# Designing a minibinder against a plasmid stabilization protein from Hyphomicrobiales

The surface that the binder covers is made of a short strand near the target's N-terminus and two helices. Leucines and alanines give it nonpolar patches, glutamates and arginines give it charges of both signs, and the strand offers backbone groups for hydrogen bonding. The target is a plasmid stabilization system protein from Hyphomicrobiales, and the binder is a helical miniprotein of 86 residues.

Target sequence: MRLRLSARAAEDLESIAAYLEARDPQAARRVEQQLTAALRRLLDHPKAGRPVGRNLRRFAVPRLPYLIFYRVDEADNVVGVATIRHTARRPIGQM

Starting binder sequence: MEKEKEEYLEKIKELIKAGDKEGVREAIEELRELFIAAGVDPESADFLRVVAKELVEKMKEGEDPEFLVDMVESRINFIYNLLILQ

Folding the sequences together gives this model.
């Protein structure tokens, strides 16, 4: 399967990177690696996320306060990332 | 492909140090076209346009060029590893 980032998901990723880089560049690198691993996991296991309606699935990134919202297009063999949201409670200050 | 990505990255770093905002925007757009030619979906490659926009804005604000060089390297390598990985 191929990965596709929506314009919103691209902006979300840039915002996450900018936020972390301003606070802790080492943590920024670790979070980038973990987000990459999570997205690759969705390519291998497209149904790993919970269905949340309208063909949308939600995947909680292990040990991070991020949720990946995505759709699976089986006809085109694509995992399309719609948005990446921070859970409402905590910034990533200790990664 | 990695060699070509590194060549663009070095070019972008030099343009940042020179304060050449239009040169930076143009070089990142060329890199985006390189990613698309390598099979990256055009909408996904638009991450590089998001990076270019933020980078140029920070240059206008007078941000430290050394920070911007590190930032652009991090962003380009991140998206390269995510979308072009082996």
């Amino acid at each position: 399967m191929r990965l596709r980032l929506s314009a919103r998901a691209a902006e979300d990723l840039e915002s996450i990177a900018a936020y972390l880089e301003a606070r802790d560049p080492q943590a920024a690198r670790r979070v980038e690696q973990q987000l990459t691993a999570a997205l690759r996991r969705l390519l291998d296991h497209p149904k790993a996320g919970r269905p949340v309606g309208r063909n949308l699935r939600r995947f909680a990134v292990p040990r991070l306060p991020y949720l990946i919202f995505y759709r699976v297009d089986e006809a085109d063999n694509v995992v399309g990332v719609a948005t990446i949201r921070h859970t409402a409670r905590r910034p990533i200050g200790q990664m | 492909m990695e060699k070509e990505k590194e060549e663009y990255l070095e070019k972008i770093k030099e343009l940042i140090k020179a304060g050449d905002k239009e040169g930076v925007r143009e070089a990142i757009e060329e890199l985006r076209e390189l990613f698309i030619a390598a099979g990256v979906d055009p909408e996904s490659a638009d991450f590089l346009r998001v990076v270019a926009k933020e980078l140029v804005e920070k240059m206008k604000e007078g941000e430290d060029p050394e920070f911007l060089v590190d930032m652009v390297e991090s962003r380009i390598n991140f998206i390269y590893n995510l979308l072009i990985l082996q």

All structures and rankings here are computed predictions; none comes from an experiment.

At the start, the binder's loop residue Asp41 and its helix 3 residue Ser44 meet the target's strand. Further along helix 3, Phe47, Val50 and Glu54 lie against the target's first helix. Helix 4 presents Ser74, Arg75, Phe78, Asn81 and Leu82, which together reach both target helices. Each variant is made from the best design so far, called the template, and is compared with it. Mutations are carried forward only when a variant becomes the new template.

Variant 1. Phe47 to Asp together with Leu82 to Phe ranks far lower than the starting design. In the template, Phe47 rests against the target's Ala10 and Glu14, and Leu82 sits among the target's Leu3, Thr36 and Leu39. The variant cannot be placed reliably on the target, so its contacts are unknown. Aspartate may be repelled by Glu14, and phenylalanine may be too bulky for the leucine's site, but the two effects cannot be separated.

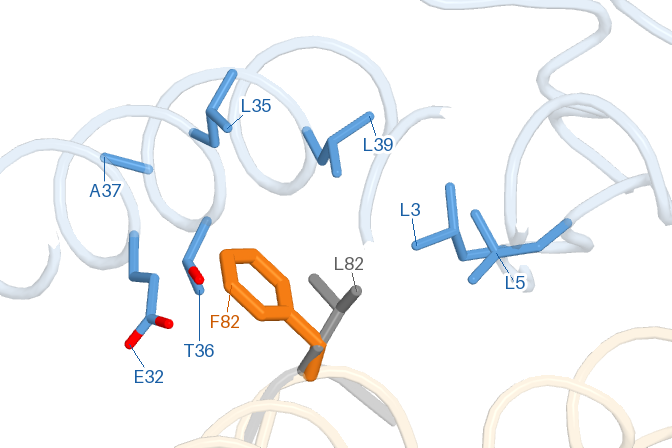
Leu82 to Phe is laid onto the earlier design's pose, with the old side chain gray, the new one orange, and target residues including Leu3, Thr36 and Leu39 blue. Here and below, any dashes link polar atoms that lie close in one sampled model; the text follows the consensus of the predictions, so the two can differ.

Variant 2. Changing Ser44 to Asn makes the design rank worse. The serine, early in helix 3, hydrogen-bonds to the backbone of the target's Leu5. Asparagine is also polar but is larger, and it may not fit so close to the strand. With no dependable model of this complex, that remains a guess.

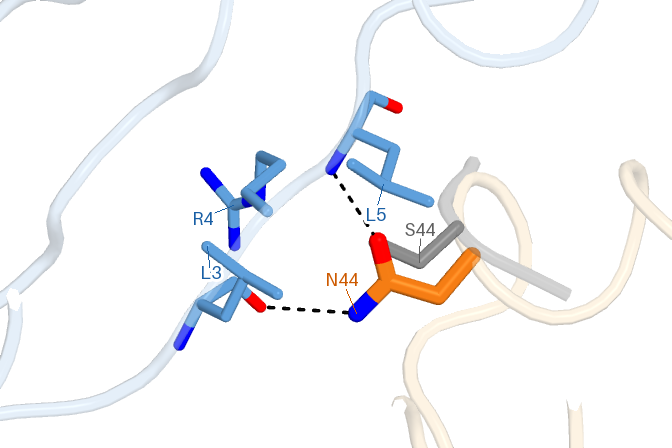
Ser44 to Asn is shown beside the target's Leu3, Arg4 and Leu5.

Variant 3. Glu54 to Arg, in helix 3, ranks higher. The original glutamate lies against the target's Glu14, bringing negative charges together. Arginine keeps that contact and forms a salt bridge with Glu14, so the gain probably comes from turning repulsion into attraction. This variant becomes the template, and Arg54 is carried forward.

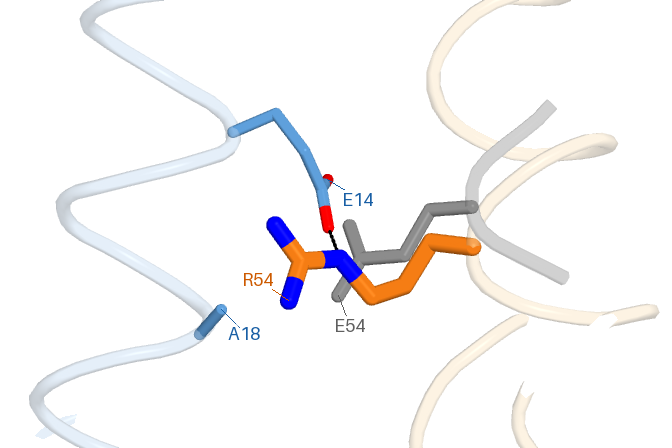
Glu54 to Arg is shown with the target's Glu14 and Ala18.

Variant 4. With Phe47 to Tyr, the design ranks far higher. Tyrosine adds only a hydroxyl, and its ring covers the target's Ala10 and Glu14 just as phenylalanine does. Elsewhere, the binder's Arg54 gains contact with the target's Ala18, while its Arg75 loses a salt bridge to the target's Glu32 and its Gln86 leaves the target's Leu43. A more polar ring may suit the charged surroundings, but the contacts do not explain so large a gain. The new template carries Tyr47 and Arg54.

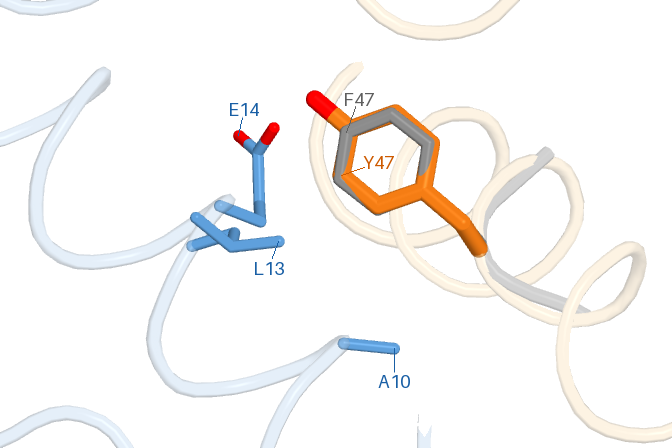
Phe47 to Tyr appears with the target's Ala10, Leu13 and Glu14.

Variant 5. Ser44 to Asn, made on this newer template, ranks far worse. Asparagine keeps the hydrogen bond to the target's Leu5 backbone and also bonds to the backbone of Leu3. Its neighbours change, however. The binder's Asp41 gains a salt bridge to the target's Arg2 but no longer lies against Arg4, and the binder's Glu43 loses its contact with the target's Ser6 and its hydrogen bond to the Ala7 backbone. The larger side chain seems to disturb the local fit, which an added hydrogen bond need not repay.

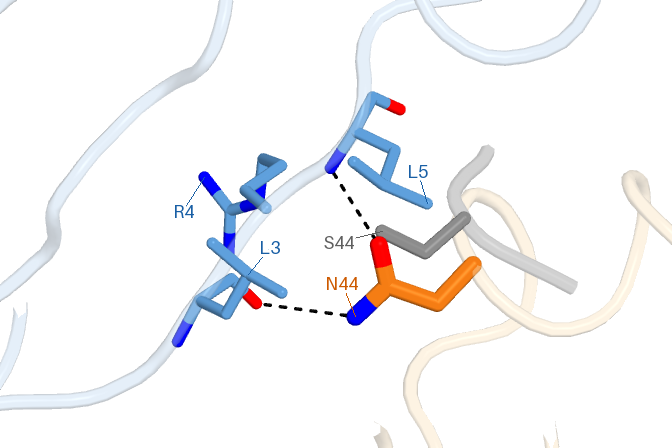
Ser44 to Asn is drawn next to target residues Leu3, Arg4 and Leu5.

Variant 6. Pairing Arg75 to Leu with Gln86 to Met gives a far lower rank. On helix 4, leucine still touches the target's Glu14 and Ala17 but cannot make arginine's salt bridges to Glu14 and Glu21. At the binder's C-terminus, methionine settles against the target's Leu39, Arg40 and Leu43, a region that glutamine only grazes. Among other shifts, the backbone hydrogen bonds from the binder's Asn81 and Leu85 to the target's Arg40 disappear. The lost salt bridges are a plausible cause, although neither mutation is tested alone.

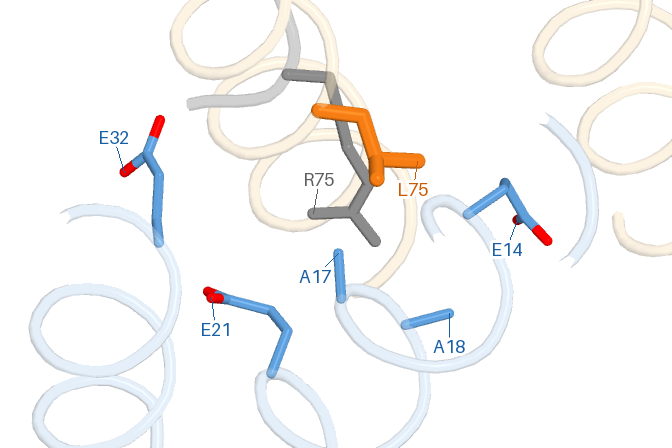
Arg75 to Leu is shown with target residues including Glu14, Ala17 and Glu21.

Variant 7. Lys3 to Glu combined with Ser44 to Asn ranks far worse. Binder position 3, in helix 1, makes no lasting contact with the target as either residue. Asn44 again bonds to the backbone of the target's Leu3 and Leu5, and the binder's Asp41 and Glu43 lose the same contacts as in variant 5. That variant shows that Asn44 alone is enough for a large drop on this template.

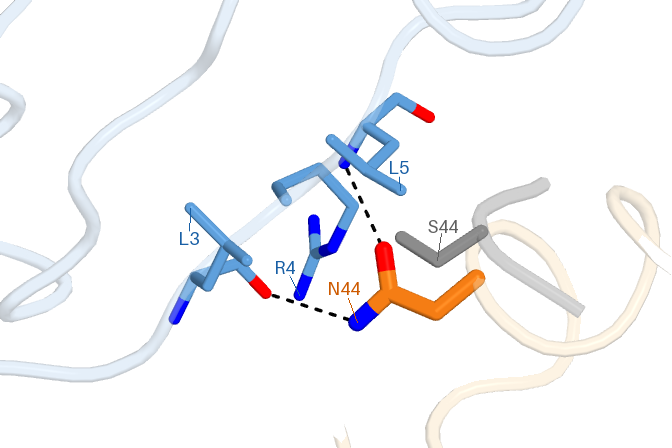
Ser44 to Asn appears alongside the target's Leu3, Arg4 and Leu5.

Variant 8. Leu85 to Gly leaves the rank about the same. In the binder's C-terminal loop, Leu85 hydrogen-bonds through its backbone to the target's Arg40. Glycine has no persistent contact, while the neighbouring Gln86 comes to rest on Arg40. Either the bond matters little or the new contact offsets its loss. The template keeps Leu85.

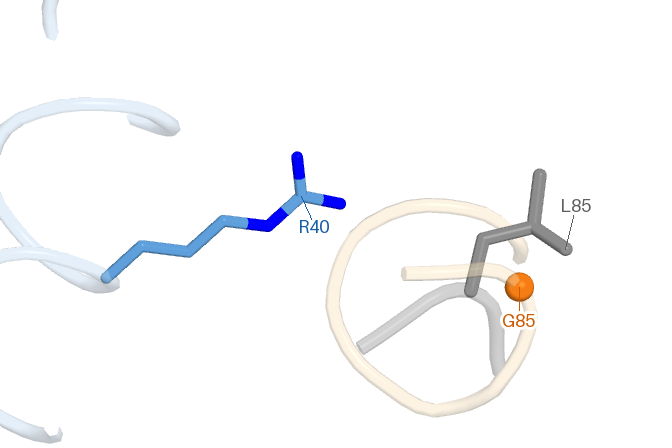
Leu85 to Gly is shown near the target's Arg40.

Variant 9. When Arg54 to Lys and Arg75 to Tyr are made together, the design ranks far lower. In the template both arginines form salt bridges with the target's Glu14, and Arg75 also pairs with its Glu21. The prediction gives no trustworthy placement for the variant. Lysine keeps the charge with less reach, and tyrosine gives it up, so poorer pairing with this acidic patch is a reasonable inference. Each mutation's share is unknown.

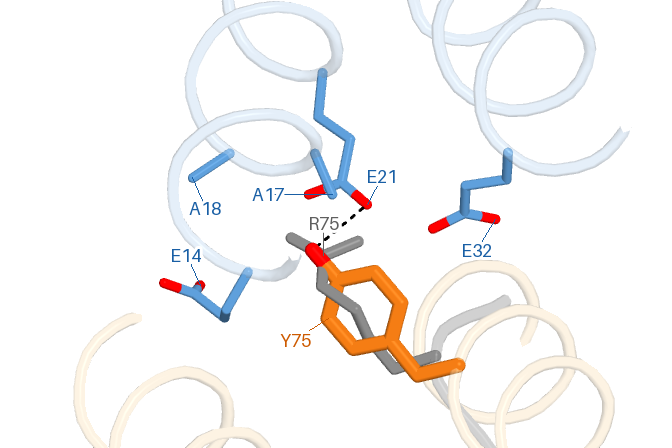
Arg75 to Tyr is drawn with the target's Glu14, Ala17, Ala18, Glu21 and Glu32.

Variant 10. Arg54 to Met ranks lower. Arginine lies along the target's Glu14 and Ala18 and pairs with the glutamate's charge, whereas methionine, long but neutral, only brushes Glu14. Read with variant 3, this suggests that arginine contributes something of its own, beyond removing an unfavorable negative charge.

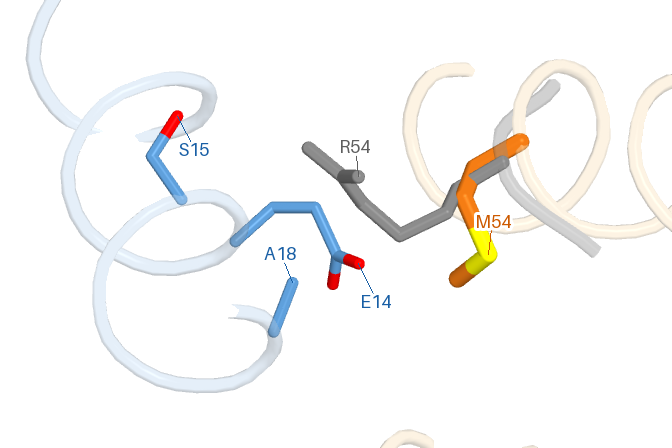
Arg54 to Met appears with the target's Glu14, Ser15 and Ala18.

Variant 11. Mutating Ser44 to Leu sends the rank far lower. Leucine makes nonpolar contact with the target's Leu3 and Leu5, but its side chain cannot hydrogen-bond to the strand. The binder's Glu43 also trades the target's Ser6 and Ala7 for Arg4 and Leu5. As with asparagine, extra bulk appears to shift this end of helix 3, and here the serine's polar contact is lost as well.

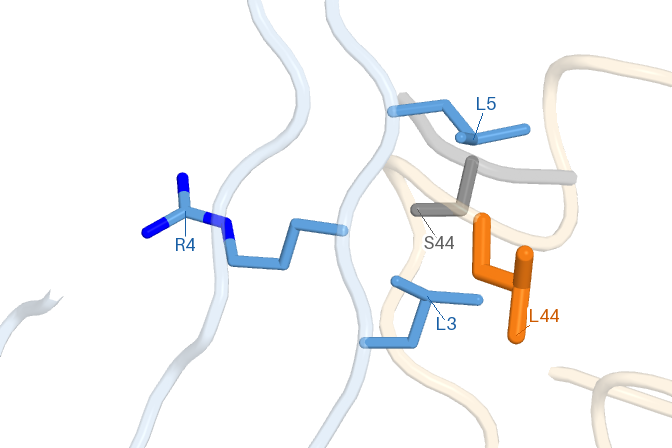
Ser44 to Leu is shown against the target's Leu3, Arg4 and Leu5.

Variant 12. Tyr8 to Phe together with Ser74 to Arg ranks better. Binder position 8, in helix 1, has no stable contact with the target before or after. On helix 4, Ser74 hydrogen-bonds to the target's Glu32, whereas arginine lies against the target's Glu21 and forms a salt bridge with it. That pairing is the more visible explanation, but an effect of Phe8 within the binder cannot be excluded. Both mutations join Tyr47 and Arg54 in the new template.

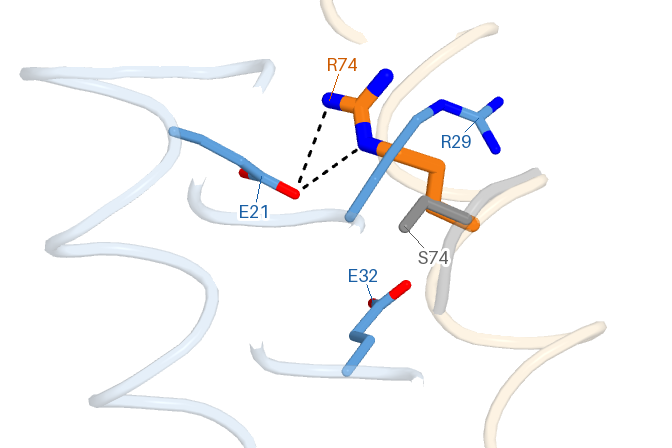
Ser74 to Arg is drawn with the target's Glu21, Arg29 and Glu32.

Variant 13. The design ranks far worse with Leu82 to Lys. The leucine, near the end of helix 4, occupies a largely nonpolar site formed by the target's Leu3, Thr36 and Leu39. No reliable arrangement of the complex emerges for lysine. A likely reason is the cost of taking a charged group out of water without an opposite charge to meet it.

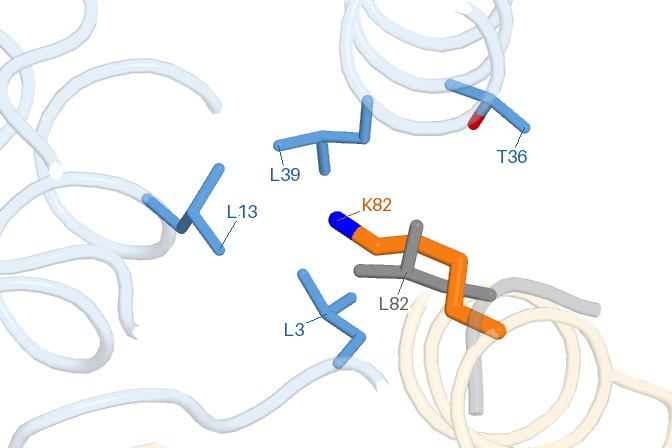
Leu82 to Lys is shown among the target's Leu3, Leu13, Thr36 and Leu39.

Variant 14. Ser44 to Asn, now on the template containing Phe8 and Arg74, ranks lower. Asparagine bonds to the backbone of the target's Leu3 as well as Leu5. The binder's Glu43, Tyr47 and Val50 gain contact with the target's Arg4, Leu5 and Ala10, respectively, while its Tyr47, Arg74 and Arg75 lose their close fit against the target's Glu14, Glu21 and Ala17. Accommodating asparagine at the strand may loosen the fit along the target's first helix.

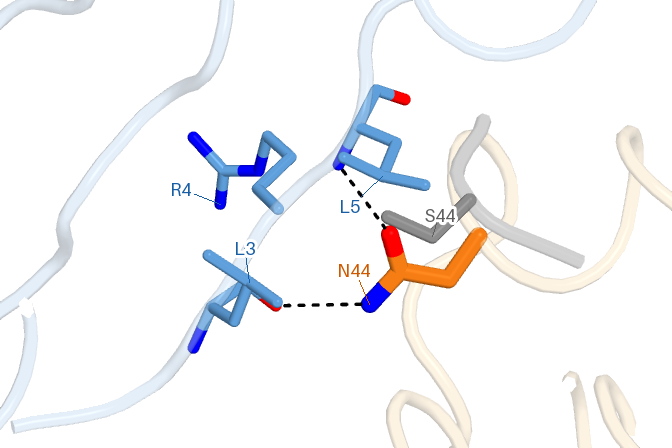
Ser44 to Asn is seen with Leu3, Arg4 and Leu5 of the target.

Variant 15. Glu43 to Lys, in helix 3, ranks worse. In this template the glutamate only skims the target's Leu5, and lysine does the same, so direct contacts do not account for the result. The charge reversal may be unfavorable near the target's Arg4, since charges interact without touching.

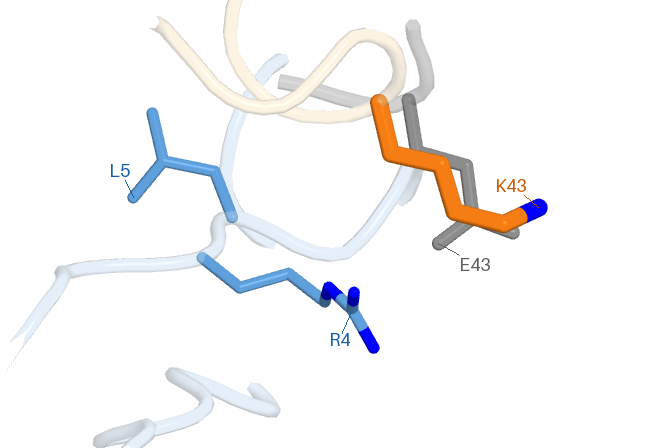
Glu43 to Lys appears near the target's Arg4 and Leu5.

Variant 16. Val50 to Phe with Leu82 to Gln ranks about level with the template. Phenylalanine keeps valine's contacts with the target's Glu11 and Glu14 and extends to Ala10. Glutamine loses the target's Leu3, stays against Thr36 and Leu39, and hydrogen-bonds to Thr36. A neutral polar residue may be tolerable at position 82 where lysine is not, or a gain at position 50 may hide a loss. Neither mutation is kept.

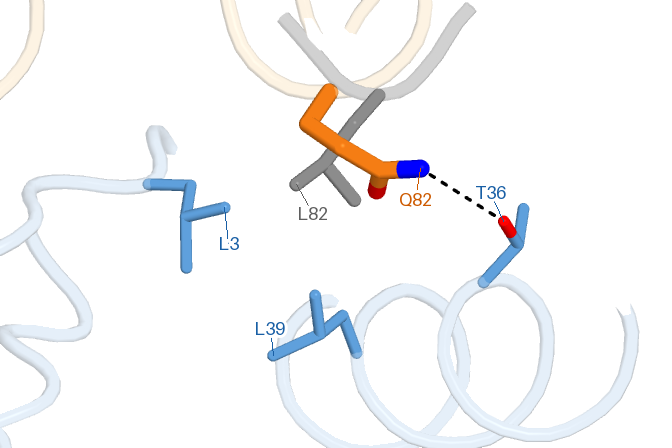
Leu82 to Gln is shown with the target's Leu3, Thr36 and Leu39.

Variant 17. Combining Asp41 to Gly with Arg74 to Leu gives a far worse rank. Aspartate lies against the target's Arg4 in a salt bridge, and glycine makes no consistent contact. Leu74 gives up the salt bridge with the target's Glu21 and leans on its Arg29 instead. Either lost pairing could matter, and glycine may also make the binder's loop more flexible.

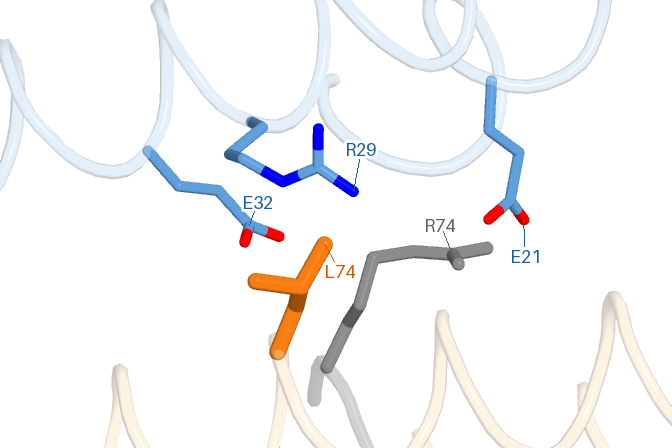
Arg74 to Leu is drawn beside the target's Glu21, Arg29 and Glu32.

Variant 18. Arg74 to His plus Leu85 to Ala leaves the rank essentially unchanged. Histidine exchanges the salt bridge with the target's Glu21 for contact and a hydrogen bond with its Arg29. Binder position 85 hardly reaches the target's Arg40 as either residue. The salt bridge from position 74 therefore looks replaceable, which hints that losing Asp41 matters in variant 17, though it does not prove it. The template stays as it is.

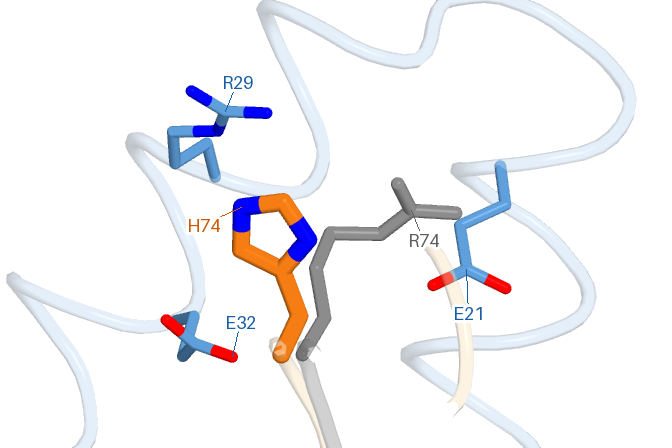
Arg74 to His appears with the target's Glu21, Arg29 and Glu32.

Variant 19. Ser44 to Tyr ranks far lower. The ring lies on the target's Leu3 and Leu5, and the hydrogen bond to the Leu5 backbone is gone. The binder's Asp41 loses its close fit against the target's Arg4 and pairs with Arg2, while the binder's Glu43 pairs with Arg4. On helix 4, Asn81 loses its backbone hydrogen bond to the target's Arg40. Asparagine, leucine and tyrosine differ in chemistry but are all larger than serine, so size is the simplest shared explanation.

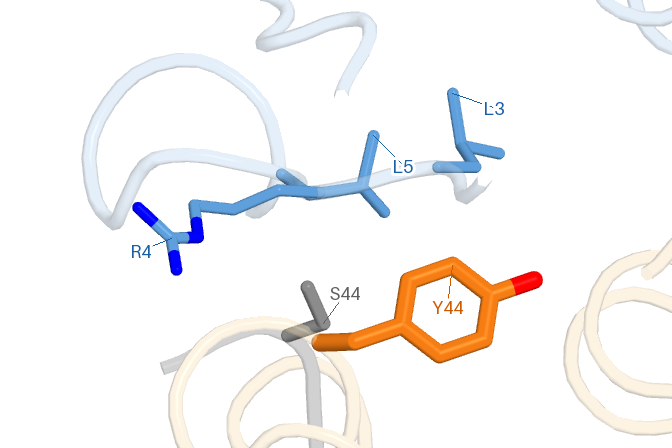
Ser44 to Tyr is shown next to the target's Leu3, Arg4 and Leu5.

The best design overall is variant 12, which carries Tyr8 to Phe, Phe47 to Tyr, Glu54 to Arg and Ser74 to Arg. It ranks far higher than the starting design, and its interface is predicted with confidence.

Final binder sequence: MEKEKEEFLEKIKELIKAGDKEGVREAIEELRELFIAAGVDPESADYLRVVAKRLVEKMKEGEDPEFLVDMVERRINFIYNLLILQ

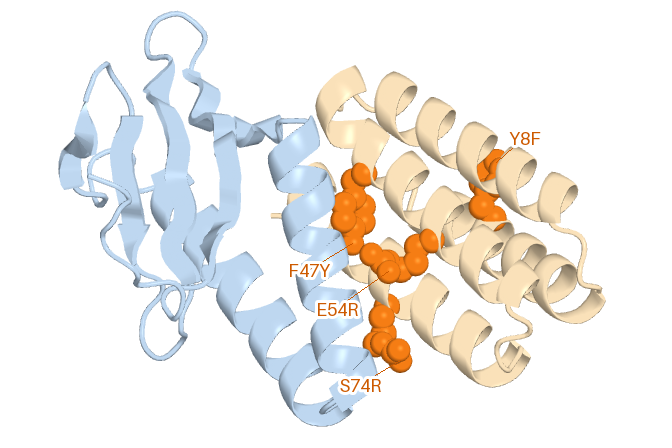
The final complex is shown with the target pale blue, the binder pale orange and the side chains that differ from the start as orange spheres.

Along the target's first helix, the predictions favor a binder that meets Glu14 and Glu21 with positive charge. Arginine at binder position 54 has the clearest support, outranking both glutamate and methionine. Arg75 also looks worth keeping, though it is replaced only alongside other mutations, and position 74 appears to accept arginine or histidine. At position 47, over the target's Ala10 and Glu14, tyrosine is strongly preferred to phenylalanine.

At the target's strand, the predictions favor a small hydrogen-bonding serine at binder position 44, with acidic residues nearby: glutamate over lysine at 43, and probably Asp41 to pair with the target's Arg4. On helix 4, leucine suits position 82 and its nonpolar site. The binder's Phe78 covers the target's Leu13 and Glu32, and its Asn81 backbone bonds to the target's Arg40, but neither is tested by mutation. Position 85 seems to need no particular side chain. The choices that the predictions most clearly disfavor are a larger residue at 44, lysine at 82, and the loss of positive charge opposite the target's Glu14.